Reshaping a nanobody against an HPt domain

The site on this HPt domain-containing protein from Aeromonadaceae poses a mixed chemical problem. Its helices present greasy leucines and alanines among polar amides and charges of both signs, so a binder must cover hydrocarbon without stranding polar groups. The effects described here, structures and outcomes alike, are computed and may not reflect real binding.

Target sequence: MLNWQQLQDQLPLLDNEQLSKMSQELGEPVLLRLLAVFLNDGQTQGQVLAQAYSAKDYVQMARSCHSLTAACGSYGAVRCQFLSEKLEQSAKQLDEALINQQFTAWQMALSETLALVKERLHQANS

Starting nanobody: QVQLVESGGGVVQTGDSLMLSCTVSGHTSNIFAAGWFRQTPRKQREFVAAINVGDGNTIYGNSVKGRFTVSRDNAKNMVYLRMNSLKPEDTAVYFCAVDEYGVEISSKERHYDYWGQGTQVTVSS

In silico complex, binder last:
């Protein structure tokens, strides 16, 4: 059985098949607009979660992770979705050691995911 | 939508100090971090230093740690790189860059969205 670290390593940052289906259904210009909204919301929610983590406010962490799970899932951010789900569980259980490990992994995954979204938006606008 | 202009480069001697400036203009409200990179003909672009424009936290490349200091003046939209104890190995074109919508300071150039044209620093032996 793979642990959560091994499982998250196997997940892509973005599910390109999901994004391709969204582009086919909505059109690329609409998808890009929605990705721009995700970029801004991801940064904002990421900062809220990081502030809750620094304050050891595990209730707020769980609330933020719940929202991030839905947002990440909507745009194929599957690694961040998985990590948000795990971090929500750890925050609810007050497992501080696991929270610390999972927050570190989450922050890295979110940072890299937003970089990929930015790349796509910049390429489309050039 | 963000423009960056580096200045302050030049030719100096080993052991000298030099300060580079980066003027950041345009739509600056979403800038998370500013960084400095350098390019020599022999190697890929190398990370030098970066600063979180909000909280002032910094990171440095191993080859410049202790010698270089990155700073910012948010009121003037300026980013600085003070370079002390310069060595011939510091000879390069120096670029400033900004990371929009970042969530942590990064040394990876792909996180930086807008780049300046570069300024040459040459350190003579």
């Amino acid at each position: 059985m793979l642990n959560w670290q091994q499982l998250q390593d196997q997940l892509p940052l973005l599910d390109n098949e999901q994004l391709s289906k969204m582009s086919q259904e909505l059109g690329e210009p609409v998808l890009l607009r929605l990705l721009a909204v995700f970029l801004n919301d991801g940064q904002t929610q990421g900062q809220v979660l990081a502030q809750a983590y620094s304050a050891k406010d595990y209730v707020q962490m769980a609330r933020s992770c719940h929202s991030l799970t839905a947002a990440c899932g909507s745009y194929g951010a599957v690694r961040c979705q998985f990590l948000s789900e795990k971090l929500e569980q750890s925050a609810k259980q007050l497992d501080e050691a696991l929270i610390n490990q999972q927050f570190t992994a989450w922050q890295m995954a979110l940072s890299e995911t937003l970089a990929l979204v930015k790349e796509r938006l910049h390429q489309a606008n050039s | 939508q963000v423009q960056l202009v580096e200045s302050g480069g030049g030719v100096v001697q080993t052991g000298d100090s030099l300060m580079l400036s980066c003027t950041v203009s345009g739509h600056t409200s979403n800038i998370f971090a500013a960084g400095w990179f350098r390019q020599t003909p022999r190697k890929q672009r190398e990370f030098v230093a970066a600063i979180n424009v909000g909280d002032g936290n910094t990171i440095y490349g191993n080859s410049v740690k202790g010698r270089f200091t990155v700073s910012r003046d948010n009121a003037k939209n300026m980013v600085y790189l003070r370079m002390n104890s310069l060595k011939p190995e510091d000879t390069a074109v120096y670029f400033c860059a900004v990371d929009e919508y970042g969530v942590e300071i990064s040394s990876k150039e792909r996180h930086y969205d807008y780049w300046g044209q570069g300024t040459q620093v040459t350190v003579s032996s």

Numbering runs sequentially along each chain, with no antibody scheme. The nanobody starts out engaging the target mainly through CDR3, which holds every position substituted below except 30 and 32, in CDR1. Each mutant is made from the best design so far, the incumbent, and compared with it.

Mutant 1. F32T, V103Q and D113W leave the predicted hold on the target far looser, with no reliable pose. In the incumbent, V103 rests against target Q43, L110 and S111, D113 pairs with target K118, and F32 grazes target Q43. Making a greasy contact polar or a small acid bulky could each explain the loss.

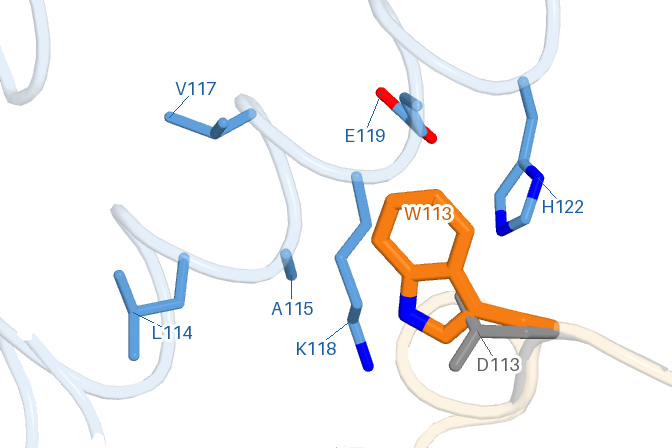
D113W laid onto the earlier pose near target K118, E119 and H122, with the old side chain gray, the new one orange and target residues blue. Throughout, dashed lines are the polar contacts of just the one model drawn; the text counts only contacts that most of the models share.

Mutant 2. With D113Q, predicted binding holds steady. Glutamine still lies against target K118 but gives up the salt bridge and the contacts with target H122, while binder H111 loses its backbone hydrogen bond to K118. This charge pair appears dispensable, and the starting design stays.

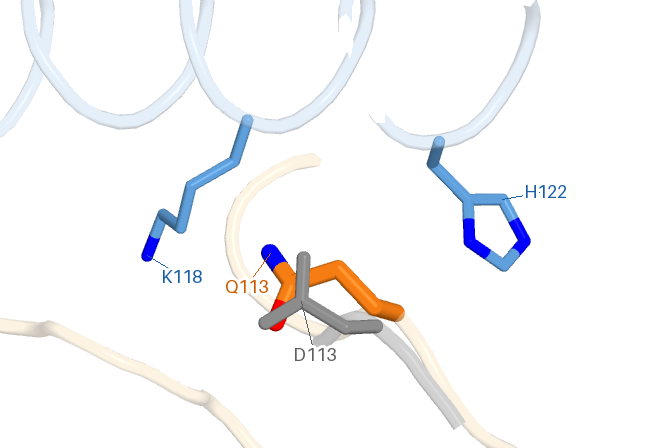
D113Q beside target K118 and H122.

Mutant 3. The computed change in binding for F32L, G102S and E104D is a decrease, and the pose becomes uncertain. Before substitution, G102 makes a backbone hydrogen bond to target Q43, and E104 lies against target Q107 and S111. Serine may restrict the loop and aspartate may fall short, but their effects cannot be separated from that of F32L.

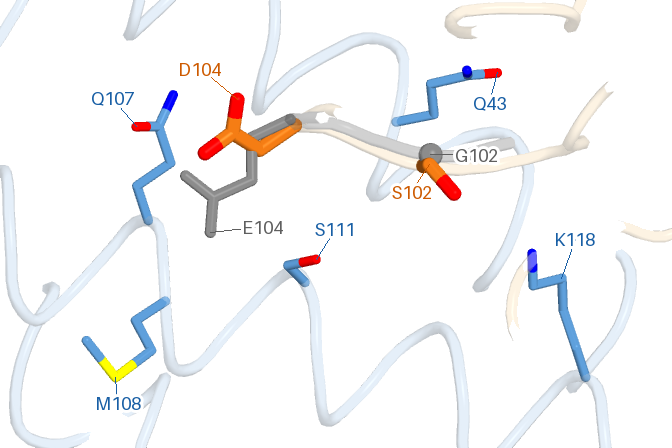
E104D and G102S near target Q43, Q107 and S111.

Mutant 4. V103I tightens the predicted hold and becomes the incumbent. Isoleucine touches the same target residues as valine: Q43, L110 and S111. With no new partner to explain the gain, its extra carbon may simply fill the space better.

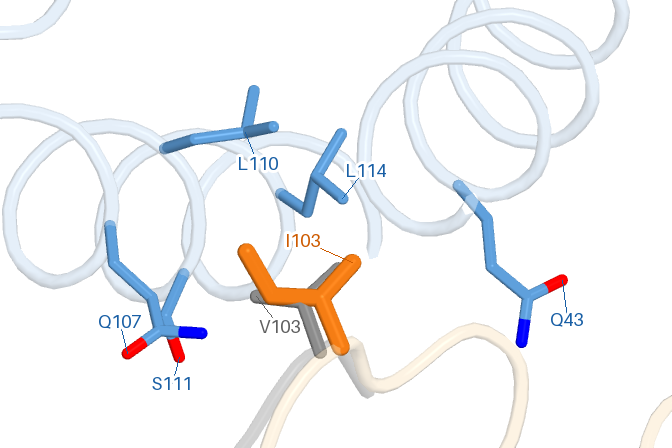
V103I among target Q43, L110 and S111.

Mutant 5. With F32T, Y101L and R110L, predicted binding deteriorates sharply and no convincing pose emerges. The incumbent's Y101 spreads across target L39, N40 and Q43, and its R110 forms a salt bridge with target E112. Leucine supplies neither a broad ring nor a charge, which may account for the drop.

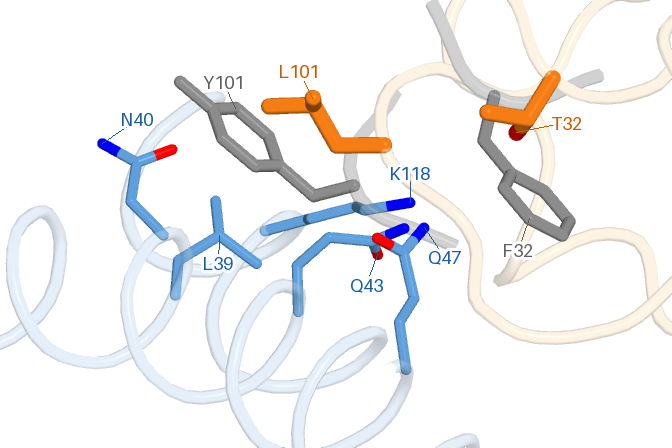
Y101L and F32T near target L39, N40, Q43 and Q47.

Mutant 6. For D99L, Y101N and R110S, the computed change is a large decrease in binding, without a dependable pose. The mutant discards the Y101 ring along with two salt bridges, from binder D99 to target K118 and from binder R110 to target E112. Any of these losses could matter.

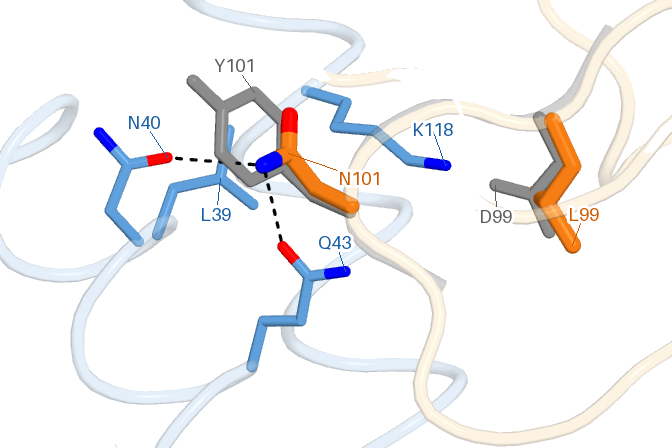
Y101N and D99L near target L39, N40, Q43 and K118.

Mutant 7. E100L, R110G and D113Y leave the modelled hold much looser and the pose unresolved. The substitutions remove the charges that pair with target E112 and K118. E100 bonds to K118 through its backbone, so the part played by its side chain is unclear.

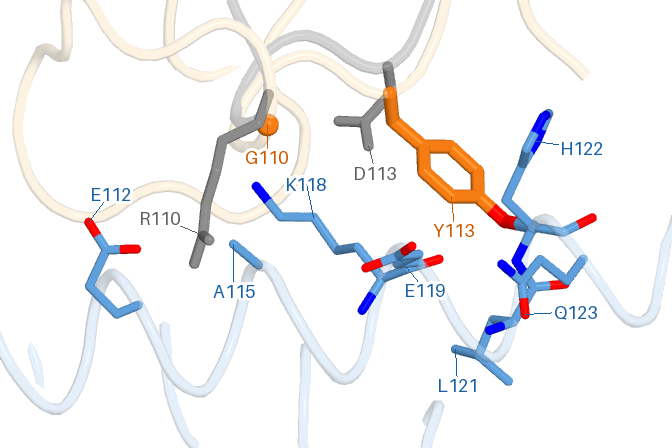
D113Y and R110G near target E112, K118 and H122.

Mutant 8. With Y101F, K108N and H111F, predicted binding deteriorates. Binder F101 keeps tyrosine's packing partners, but N108 loses the salt bridge to target E112. Binder F111 still touches E112, yet loses its hydrogen bond there, its contact with target S111 and its backbone bond to target K118. The lost polar contacts are the likeliest cause.

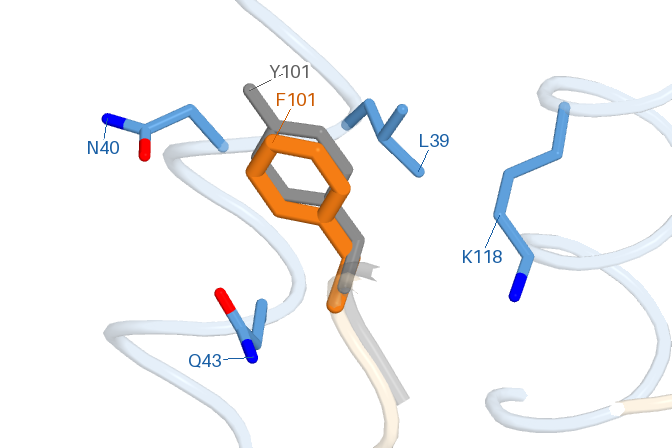
Y101F beside target L39, N40 and Q43.

Mutant 9. D99L, I103V and E104Q produce essentially no computed change in binding, so the incumbent stays. Binder L99 only brushes target K118, V103 trades target Q43 for G46, and Q104 gains a hydrogen bond to target S111. New backbone bonds from binder Y101 and G102 to target Q43 and Q47, respectively, may offset the lost salt bridge at 99.

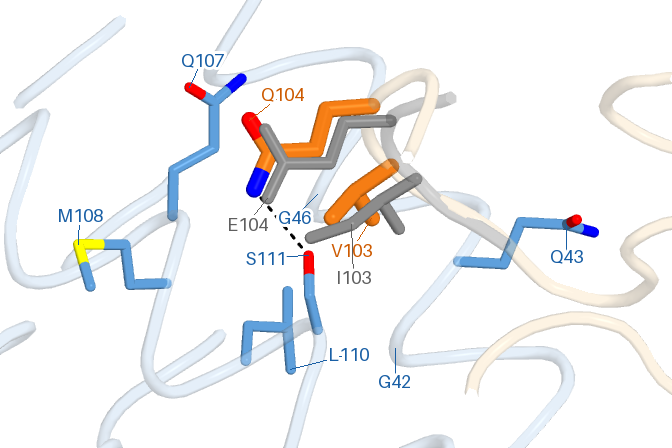
I103V and E104Q near target G46, Q107, L110 and S111.

Mutant 10. F32H, E100W and Y101W greatly loosen the predicted hold, and the binder cannot be placed with confidence. Two adjacent tryptophans may crowd the stretch that meets target L39, N40, Q43 and K118. Histidine also makes the light CDR1 contact with target Q43 and Q47 more polar.

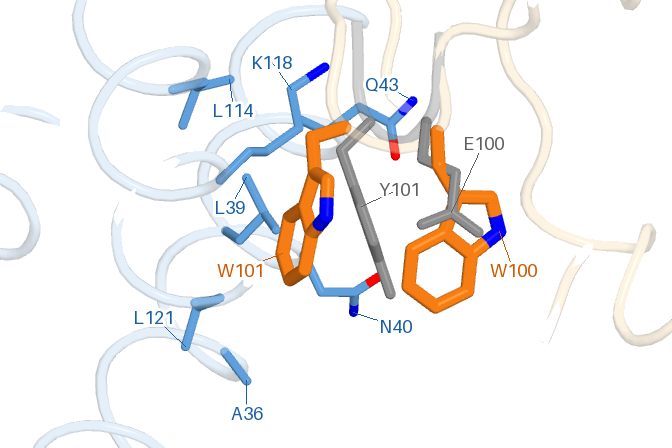
Y101W and E100W laid onto the earlier pose near target L39, N40, Q43 and K118.

Mutant 11. With N30S, F32I and R110T, predicted binding falls steeply and the pose is again uncertain. The incumbent's N30 and F32 only skim the target, which makes the lost salt bridge from binder R110 to target E112 a natural suspect. However, F32 could also support the binder's own loops.

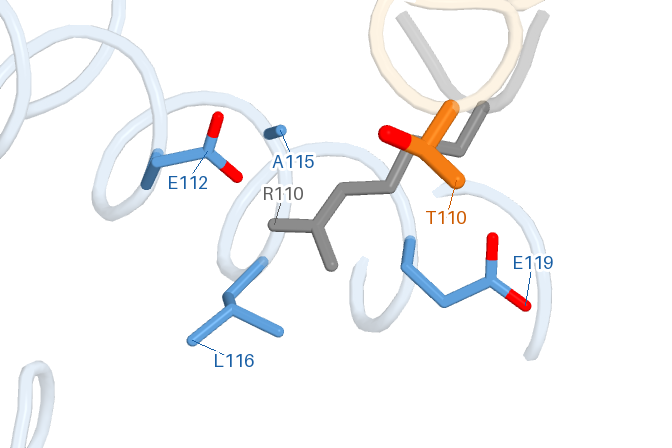
R110T near target E112, A115 and E119.

Mutant 12. The computed change for D99Y, G102N and D113Y is a large decrease in binding, with no settled pose. Both acids that pair with target K118 become bulky rings, and the glycine bonded to target Q43 gains a side chain. Crowding, lost charge and a stiffer loop are all plausible causes.

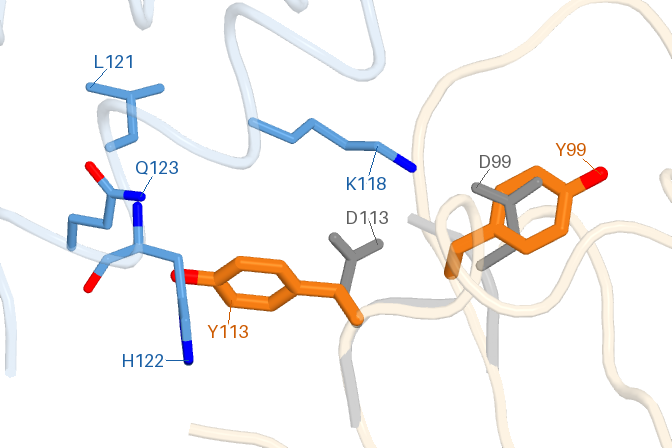
D113Y and D99Y laid onto the earlier pose near target K118 and H122.

Mutant 13. D99E, K108R and H111Y leave the predicted hold tighter, and all three carry forward. Binder E99 and R108 lose their salt bridges and only graze target K118 and M108, respectively. Binder Y111 keeps the hydrogen bond to target E112, though not the backbone bond to K118. Elsewhere, binder Y101 reaches K118, G102 bonds to target Q47, and I103 gains target G46 while leaving S111. The benefit may come from the loop settling differently, but no single substitution can be credited.

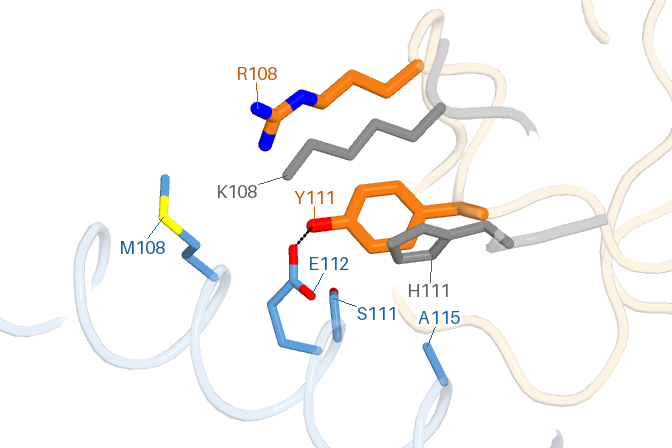
H111Y and K108R near target M108, S111 and E112.

Mutant 14. With F32L, R110M and D113T, predicted binding deteriorates severely and no trustworthy pose remains. Methionine keeps much of arginine's length but cannot form its salt bridge to target E112, and threonine cannot form one with target K118. Charge may matter more than reach at 110, although the other substitutions cloud that inference.

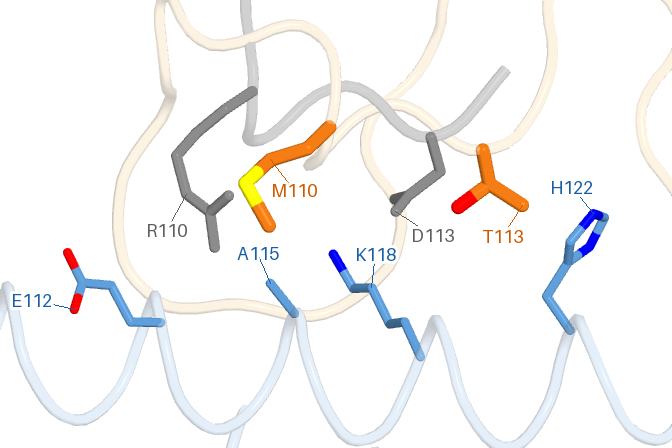
R110M and D113T near target E112, K118 and H122.

Mutant 15. The computed change in binding for I103V, E104G and I105P is an increase, giving a new incumbent. Binder V103 touches fewer target residues than isoleucine but adds a backbone hydrogen bond to target Q107. G104 replaces glutamate's packing with backbone bonds to target Q107 and S111, and P105 rests on Q107, where isoleucine had no stable contact. Binder Y111 gains a backbone bond to target K118, while G102 loses its bond to target Q43. Glycine and proline may together shape a turn that brings the backbone against the helix.

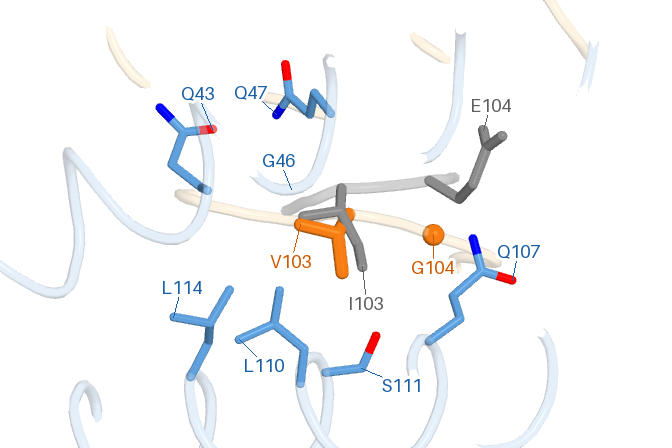
I103V and E104G near target Q43, Q107, L110 and S111.

Mutant 16. E99K, Y101N and Y111T leave the predicted hold far looser, with the pose in doubt. Lysine puts a like charge near target K118. The smaller polar residues probably cannot cover what the tyrosines do: target L39, N40, Q43 and K118 for Y101, and target S111 and E112 for Y111.

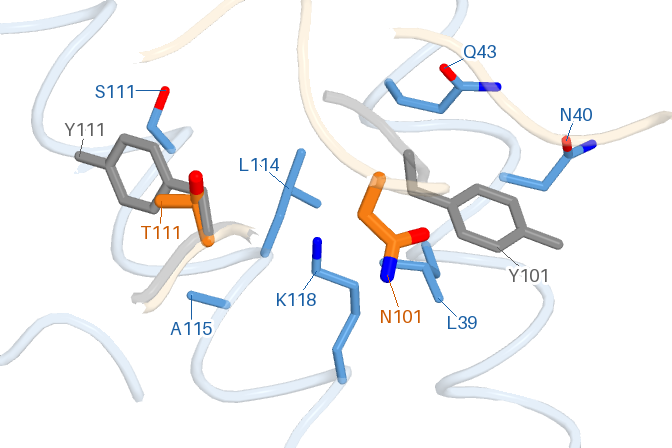
Y111T and Y101N laid onto the earlier pose near target L39, Q43, S111 and K118.

Mutant 17. With D113Y, predicted binding deteriorates. Tyrosine keeps contact with target H122 but leaves K118, and new bonds from binder E99 to K118 and from Y101 and G102 to target Q43 do not compensate. Since glutamine is tolerated in an earlier background, bulk or lost packing on K118 explains this better than lost charge alone.

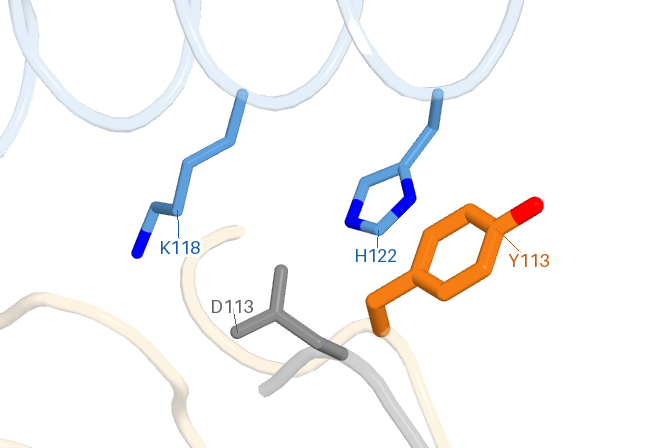
D113Y beside target K118 and H122.

The best design is mutant 15, predicted to bind far better than the start, with a moderately confident interface. It carries D99E, E104G, I105P, K108R and H111Y, and position 103 is back to valine.

Final nanobody: QVQLVESGGGVVQTGDSLMLSCTVSGHTSNIFAAGWFRQTPRKQREFVAAINVGDGNTIYGNSVKGRFTVSRDNAKNMVYLRMNSLKPEDTAVYFCAVEEYGVGPSSRERYYDYWGQGTQVTVSS

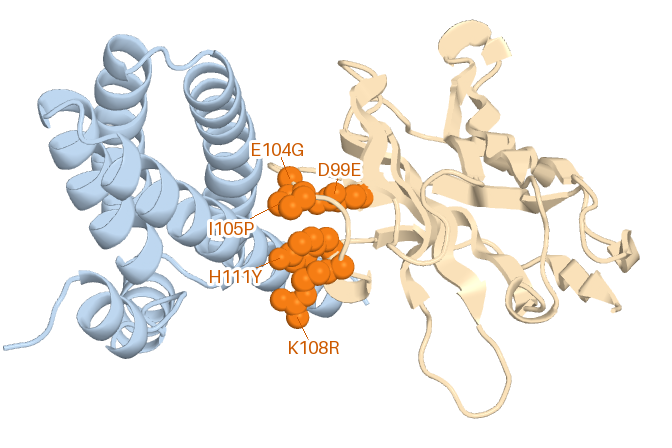
The final complex, with the target pale blue, the binder pale orange and side chains that differ from the start as orange spheres.

Against this target, the predictions favor a CDR3 that combines packing, backbone hydrogen bonds and matched charge. They favor tyrosine at binder position 101, across target L39, N40, Q43 and K118, and a branched hydrophobic residue at 103, against target L110. Glycines at 102 and 104, followed by proline at 105, suit backbone bonding to target Q47, Q107 and S111. Target E112 is best met by positive residues at 108 and 110 and a hydrogen-bonding ring at 111. In the final model both arginines pair with it, and R110 also reaches target E119. Target K118 takes backbone bonds from binder E100 and Y111 and suits aspartate, or possibly glutamine, at 113.

The predictions disfavor large rings at binder position 113, and every mutant that replaces F32, E100, Y101, G102 or R110 fares worse. Those five are only ever changed alongside other residues, so keeping each is a precaution rather than a demonstrated requirement.